User: How does this nanobody sit on its target, small ribosomal subunit protein bS6 from unclassified Candidatus Omnitrophota?

Target: MEKYEGMLIVRPRLSEEDREKITKKIEQLITQEGGKVKNFQLWGERKLAQEIKKEKKGLYYLFHFSAEPQTIDKIRKGCRLEENILRLLIVRM

Starting design: QVQLQESGGGLVQAGDSLRLSCAASGRTLNSRQMGWFRQAPGKEREFVAGIHWAFGLTHYADFVKGRFTISRDNVKNTVYLQMNSLKPEDTAVYYCAASRSPRPTLRVDEVDYWGQGTQVTVSS

The predicted pose of the binder on its target:
């Protein structure tokens, strides 16, 4: 088990329900592999350094989790086709 | 142990600028936040600004209103608070803080390490 920090950027006009669907999906990908998620902390809407999927702003979350290293690829694969995710970055702590 | 050392405080006149520095030593917080709190006489410590170490996201208390800017130097493990257009109401002891909390606005009980504080006094 390693500790990780993630930054999630989603489309800014999503409802709270649609945002929760995305964060729950990521939580489930982590927990399915025996990991643990602390929470997704909302950091707010911010201008993007460059446009992504025709969006100039995004809604930013930070989250912490523990997982086996191979879980990271499963998270990325599980989120690959999610149209409402603008960016997902994960760093080891 | 993380050790935090503030510098740059002093006495200035209203409208002046100051830059505070906080050098972190010991176990650094690459995946954590650093920030600034302040405490005026007779008041509780209050959050001023924070910066997330790994991703560089910043957050400011509402009273800042664009006057202060937090930044960091990853090589020096140092955070800065550039304070412009200072007002007498900004007079306080300014504390550097480090936290493992992901919350943008840190609470005092979420701070893991404090500096000793540096006095900023703004005269009319």
């Amino acid at each position: 088990m390693e500790k990780y920090e993630g930054m999630l950027i989603v489309r800014p006009r999503l409802s709270e329900e649609d945002r929760e669907k995305i964060t729950k999906k990521i939580e489930q990908l982590i927990t399915q592999e025996g990991g643990k998620v602390k929470n997704f902390q909302l950091w707010g809407e911010r201008k993007l350094a460059q446009e992504i999927k025709k969006e100039k702003k995004g809604l930013y979350y930070l989250f912490h989790f523990s997982a086996e290293p191979q879980t990271i690829d499963k998270i990325r694969k599980g989120c690959r086709l999610e149209e409402n995710i603008l960016r997902l970055l994960i760093v080891r702590m | 142990q993380v050790q935090l050392q503030e510098s740059g405080g002093g006495l200035v006149q209203a409208g002046d600028s100051l830059r505070l520095s906080c050098a972190a030593s010991g176990r650094t917080l690459n995946s954590r936040q650093m920030g600034w709190f302040r405490q005026a006489p007779g008041k509780e410590r209050e959050f001023v600004a924070g910066i997330h170490w790994a991703f560089g996201l910043t957050h400011y208390a509402d009273f800042v209103k664009g006057r202060f800017t937090i930044s960091r130097d990853n090589v020096k493990n140092t955070v800065y608070l550039q304070m412009n257009s200072l007002k007498p109401e900004d007079t306080a002891v300014y504390y550097c803080a480090a936290s493992r909390s992901p919350r943008p606005t840190l609470r005092v009980d979420e701070v893991d390490y404090w500096g000793q504080g540096t006095q900023v006094t703004v005269s009319s």

Reply: It lies across the target's strands. In CDR2, Phe55 and Leu57 cover a largely hydrophobic patch around target Met7 and Leu62, while CDR1's Gln33 and CDR3's Pro102 and Pro104 meet target Trp43. Numbering is sequential along each chain, not an antibody scheme. All structures and binding effects here are computed rather than measured.

User: Call the best design so far the parent. What does leucine in place of Phe55 do?

Reply: Predicted binding is much weaker. The phenyl ring rests against target Glu5, Gly6, Met7, Leu62, Leu89 and Val91, and the variant cannot be placed reliably. Leucine probably covers too little of this surface.

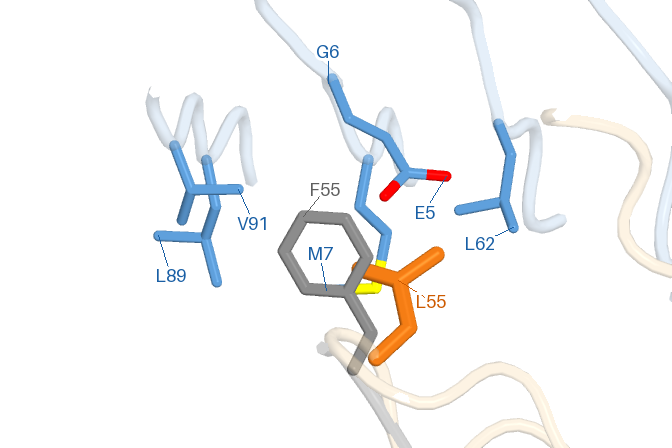
Leucine (orange) in place of Phe55 (gray), overlaid on the parent's pose, with target Met7, Leu62 and Val91 in blue. Here and below, any dashes link polar atoms that lie close in one sampled model; a bond that most other predictions lack is treated as absent in the text.

User: And tyrosine in place of Pro104?

Reply: This variant is predicted to bind more weakly. Proline lies against target Gln41 and Trp43, whereas tyrosine leaves the pose uncertain, perhaps through its bulk.

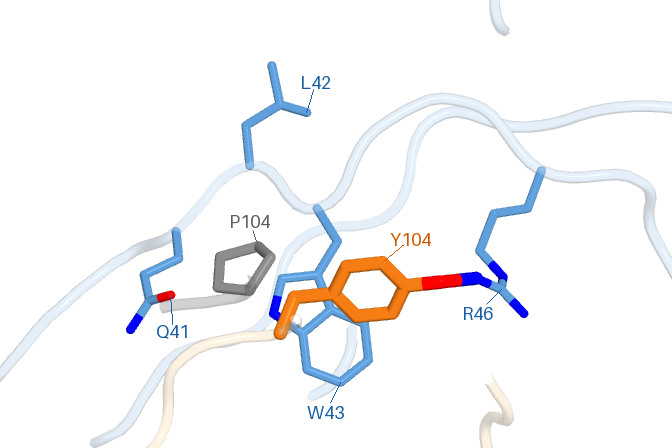
Tyrosine in place of Pro104, with target Gln41 and Trp43.

User: What about isoleucine in place of Gln33?

Reply: Predicted binding is about the same, so the parent stays. Both side chains touch target Trp43, suggesting that this contact does not need the amide.

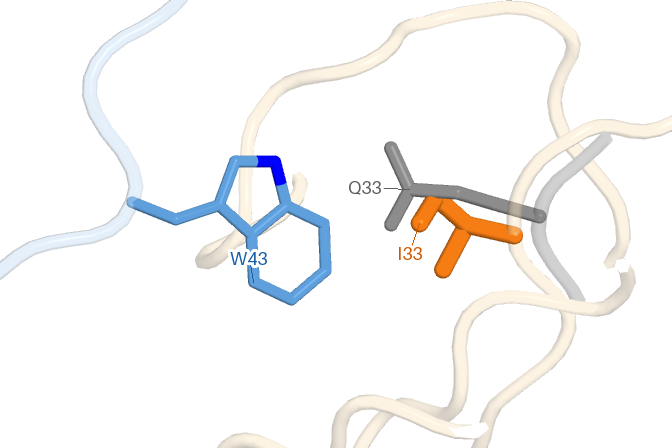
Isoleucine in place of Gln33, with target Trp43.

User: How does tryptophan in place of Leu57 fare?

Reply: It is predicted to bind far more weakly. Leucine nestles among target Met7, Trp43, Tyr60 and Leu62. No dependable pose emerges with tryptophan, which may be too large for that space.

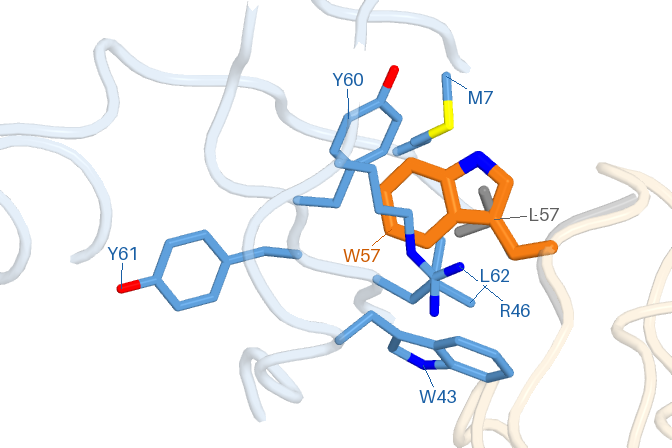
Tryptophan in place of Leu57, overlaid on the parent's pose, with target Met7, Trp43 and Tyr60.

User: And tyrosine in place of His59, in CDR2?

Reply: The substitution weakens predicted binding. Histidine only grazes target Trp43 and Arg46, and such light contacts do not explain why tyrosine makes the placement doubtful.

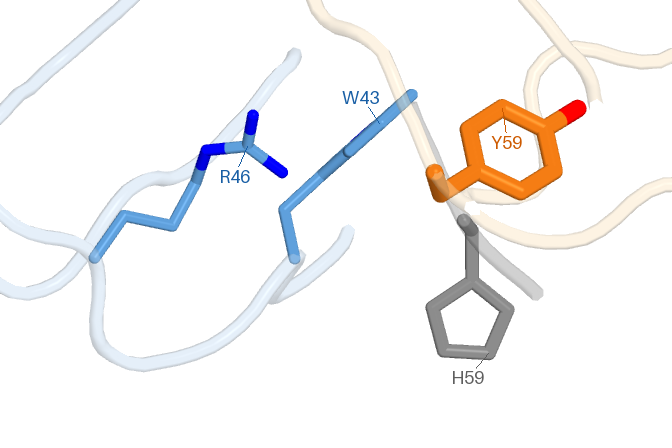
Tyrosine in place of His59, with target Trp43 and Arg46.

User: What happens with glycine in place of Leu57?

Reply: Predicted binding is much weaker, with no trustworthy pose. Glycine has no side chain to fill the space between target Met7, Trp43, Tyr60 and Leu62, and it may also loosen the loop.

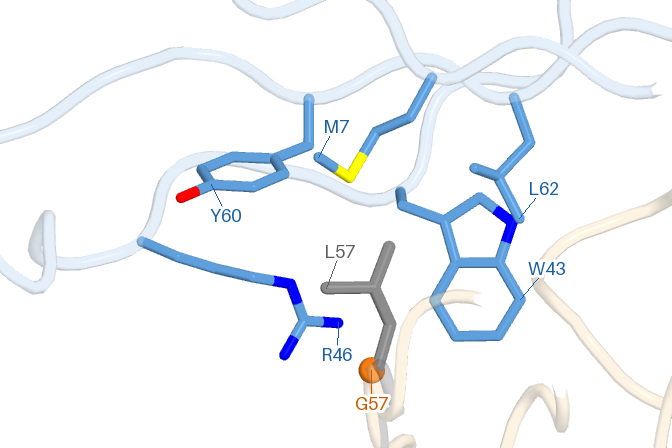
Glycine in place of Leu57, overlaid on the parent's pose, with target Met7, Trp43 and Leu62.

User: The next step combines tyrosine in place of Phe55 with lysine in place of Pro102. What follows?

Reply: The variant is predicted to bind far more weakly, and its position is unresolved. In the parent, Pro102 touches target Gln41 and His64, and its backbone hydrogen-bonds to target Trp43. Lysine might disturb that arrangement, or tyrosine might bury a hydroxyl in the hydrophobic patch; this step cannot separate them.

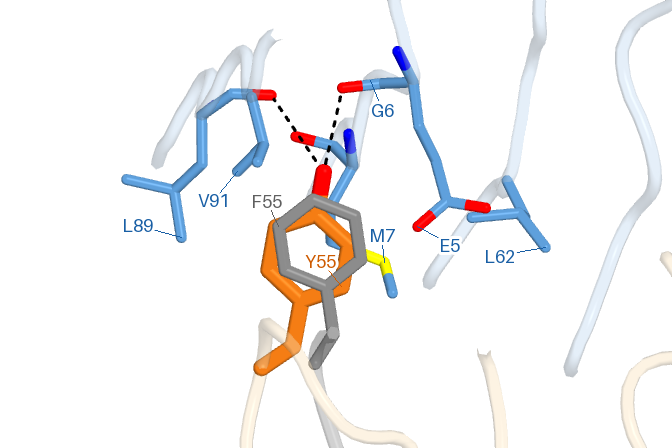
Tyrosine in place of Phe55, with target Met7, Leu89 and Val91.

User: And asparagine in place of Phe55?

Reply: Again, predicted binding is much weaker and the pose unreliable. A small polar amide is probably a poor substitute for a ring against target Met7, Leu62, Leu89 and Val91.

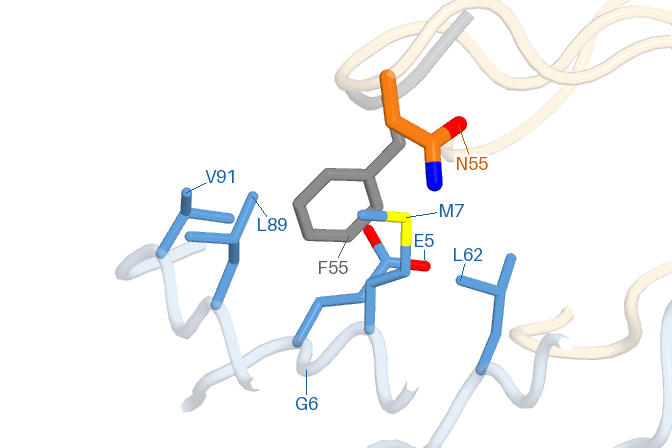
Asparagine in place of Phe55, overlaid on the parent's pose, with target Met7, Leu62 and Leu89.

User: What does serine in place of His52, in CDR2, do?

Reply: Predicted binding is stronger, and this becomes the parent. Histidine hydrogen-bonds to target Glu5 and touches target Trp43 and Leu62; serine keeps the Trp43 contact. The binder's Ala54 now meets target Glu5 and bonds to it through its backbone, and binder Trp53 reaches target Met93, though binder Pro102 leaves target His64. The smaller residue may let the loop settle closer.

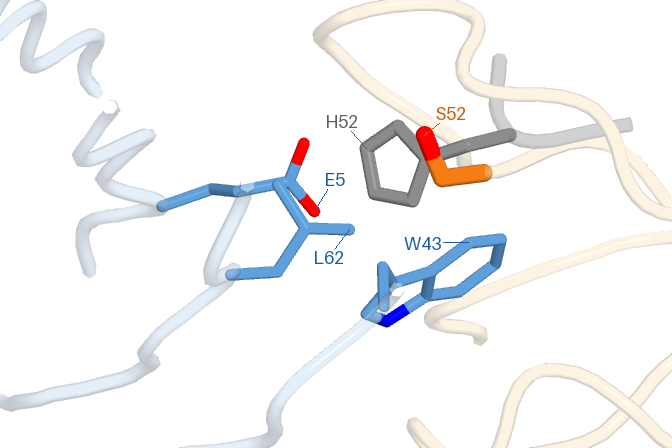
Serine in place of His52, with target Glu5, Trp43 and Leu62.

User: How about asparagine in place of Ser52, with glycine in place of Pro104?

Reply: Predicted binding is essentially unchanged, and neither is kept. Asparagine hydrogen-bonds to target Glu5 and touches target Leu62, but the new contacts of binder Trp53 and Ala54 disappear, and glycine only brushes target Trp43. Gains and losses may cancel.

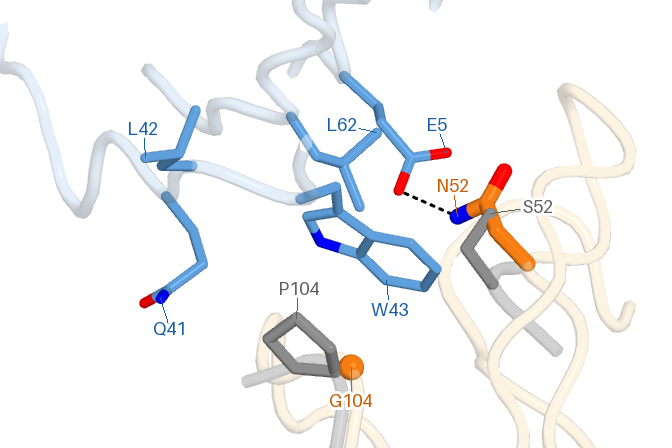
Asparagine in place of Ser52 and glycine in place of Pro104, with target Glu5, Trp43 and Leu62.

User: And leucine in place of Arg32, in CDR1?

Reply: This design is predicted to bind more tightly and is carried forward. Arginine leans on target His64, while leucine has no persistent contact, and binder Ala54 stops packing against target Glu5. These losses do not explain the gain.

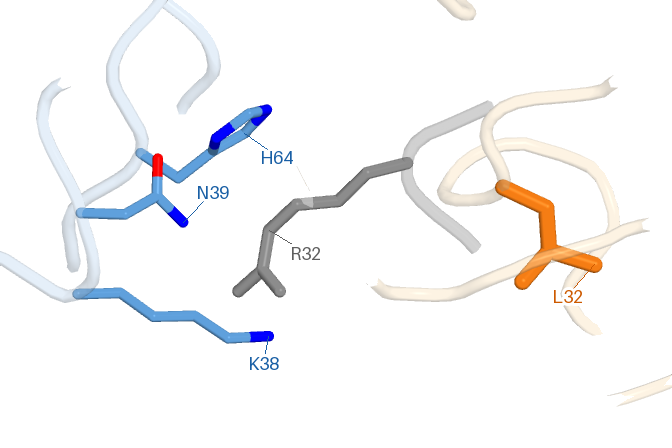
Leucine in place of Arg32, with target Lys38, Asn39 and His64.

User: What about glycine in place of Ser31, with tyrosine in place of Leu32?

Reply: Predicted binding is much stronger, so both enter the parent. Like serine, glycine skims target Met93, and it also brushes target His64; tyrosine makes no lasting contact. Elsewhere, binder Trp53 gains target Val91 and Arg92, and binder Ala54 also reaches Val91, while binder Pro102 loses target Asn39. A reshaped CDR1 may reposition CDR2, but neither substitution can be credited alone.

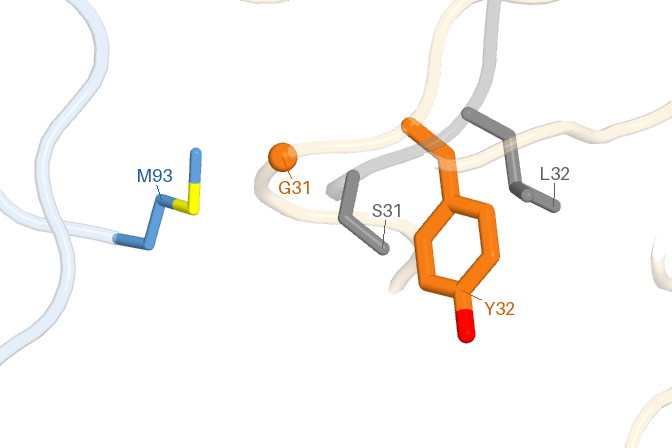
Glycine in place of Ser31 and tyrosine in place of Leu32, with target Met93.

User: And isoleucine in place of Met34, also in CDR1?

Reply: Tighter binding is predicted, making this the parent. Neither residue consistently touches the target, so the effect is probably indirect, through how the loop is supported. Binder Asn30 gains a hydrogen bond to the backbone of target Arg92, and binder Phe55 regains target Leu62. Meanwhile, binder Ser52 loses target Trp43, and binder Trp53 loses target Glu5 and Val91.

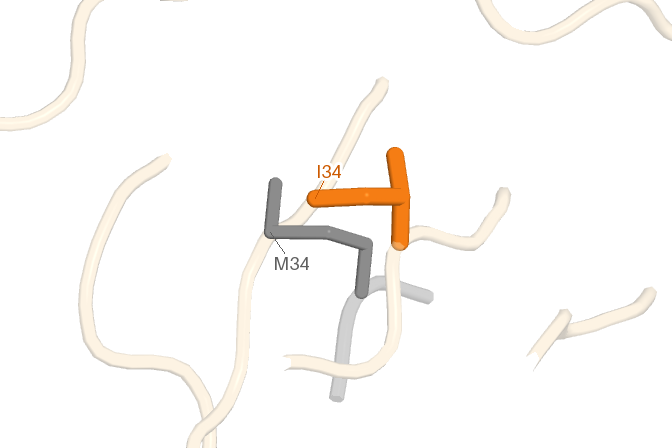
Isoleucine in place of Met34, with no target residue near enough to draw.

User: What comes of methionine in place of Gln33, with isoleucine in place of Pro104?

Reply: Predicted binding is weaker, and the parent stands. Both positions still touch target Trp43, but binder Pro102 loses target Leu62. That could reflect a CDR3 shift caused by either substitution.

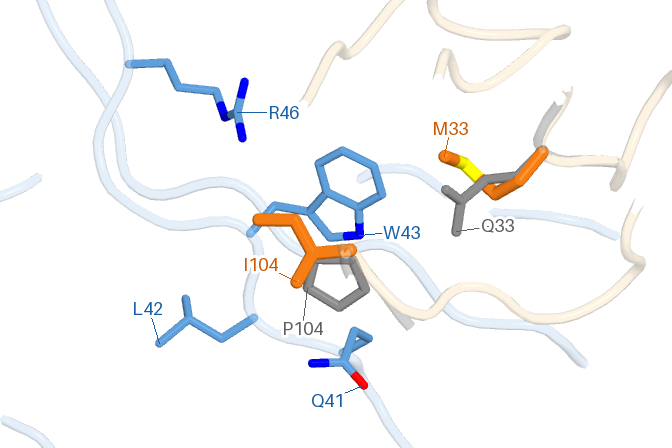
Methionine in place of Gln33 and isoleucine in place of Pro104, with target Gln41 and Trp43.

User: And alanine in place of Ser52, with aspartate in place of Leu57?

Reply: The pair makes predicted binding far weaker, leaving no convincing pose. Ser52 only lightly touches target Glu5 and Leu62. A charge in leucine's hydrophobic niche is a plausible cause, although alanine's share is unknown.

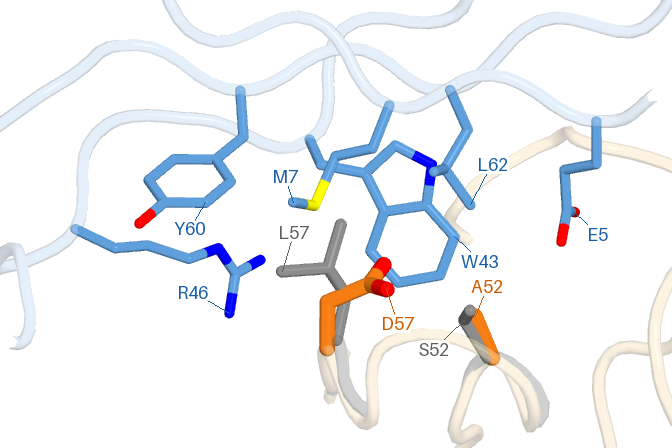
Alanine in place of Ser52 and aspartate in place of Leu57, overlaid on the parent's pose, with target Glu5, Met7 and Trp43.

User: How does tyrosine in place of Leu57 fare?

Reply: It is predicted to bind much more weakly and is not kept. Tyrosine still meets target Met7, Trp43 and Tyr60 but loses Leu62, suggesting that a flat ring fits less well than branched leucine.

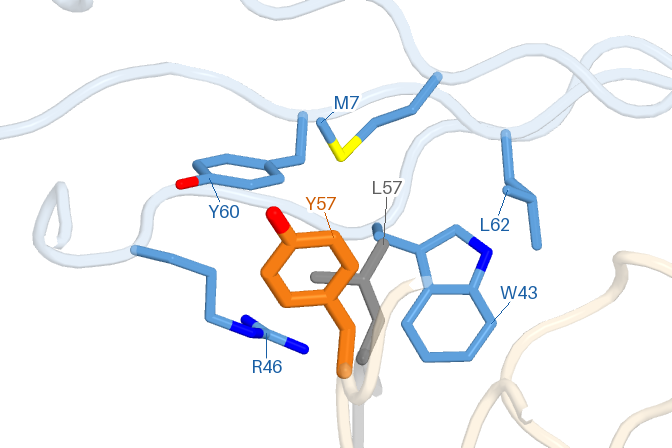
Tyrosine in place of Leu57, with target Met7, Trp43, Tyr60 and Leu62.

User: Which design comes out best overall?

Reply: It is this sequence: QVQLQESGGGLVQAGDSLRLSCAASGRTLNGYQIGWFRQAPGKEREFVAGISWAFGLTHYADFVKGRFTISRDNVKNTVYLQMNSLKPEDTAVYYCAASRSPRPTLRVDEVDYWGQGTQVTVSS

It carries glycine in place of Ser31, tyrosine in place of Arg32, isoleucine in place of Met34 and serine in place of His52. Predicted binding is much stronger than at the start, and the interface is modelled with confidence.

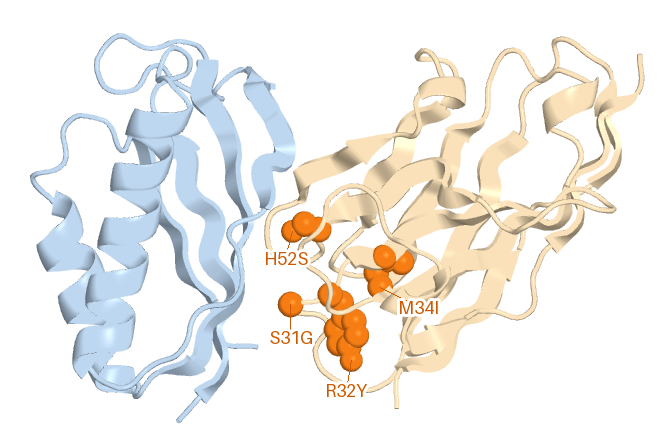
The final complex, with the target pale blue, the binder pale orange and the changed side chains as orange spheres.

User: What does this target want from a binder?

Reply: The predictions favor closely fitted hydrophobic side chains: phenylalanine at binder position 55, over target Met7, Leu62, Leu89 and Val91, and leucine at 57, beside target Trp43 and Tyr60. The binder's Gln33, His59 and Pro104 also gather around that tryptophan. Backbone atoms of binder Thr58, Arg100 and Pro102 hydrogen-bond to target Arg46, His64 and Trp43 respectively, and binder Asn30 bonds to the backbone of target Arg92. Binder Arg100 lies near target Lys3, a possible repulsion left untested.

Around this core, the predictions favor small serine over histidine at 52, Gly31 paired with Tyr32, and isoleucine at 34, apparently for how they seat the loops. They disfavor tyrosine at 59 or 104 and, above all, smaller or polar replacements at 55 and glycine, large aromatics or probably a charge at 57.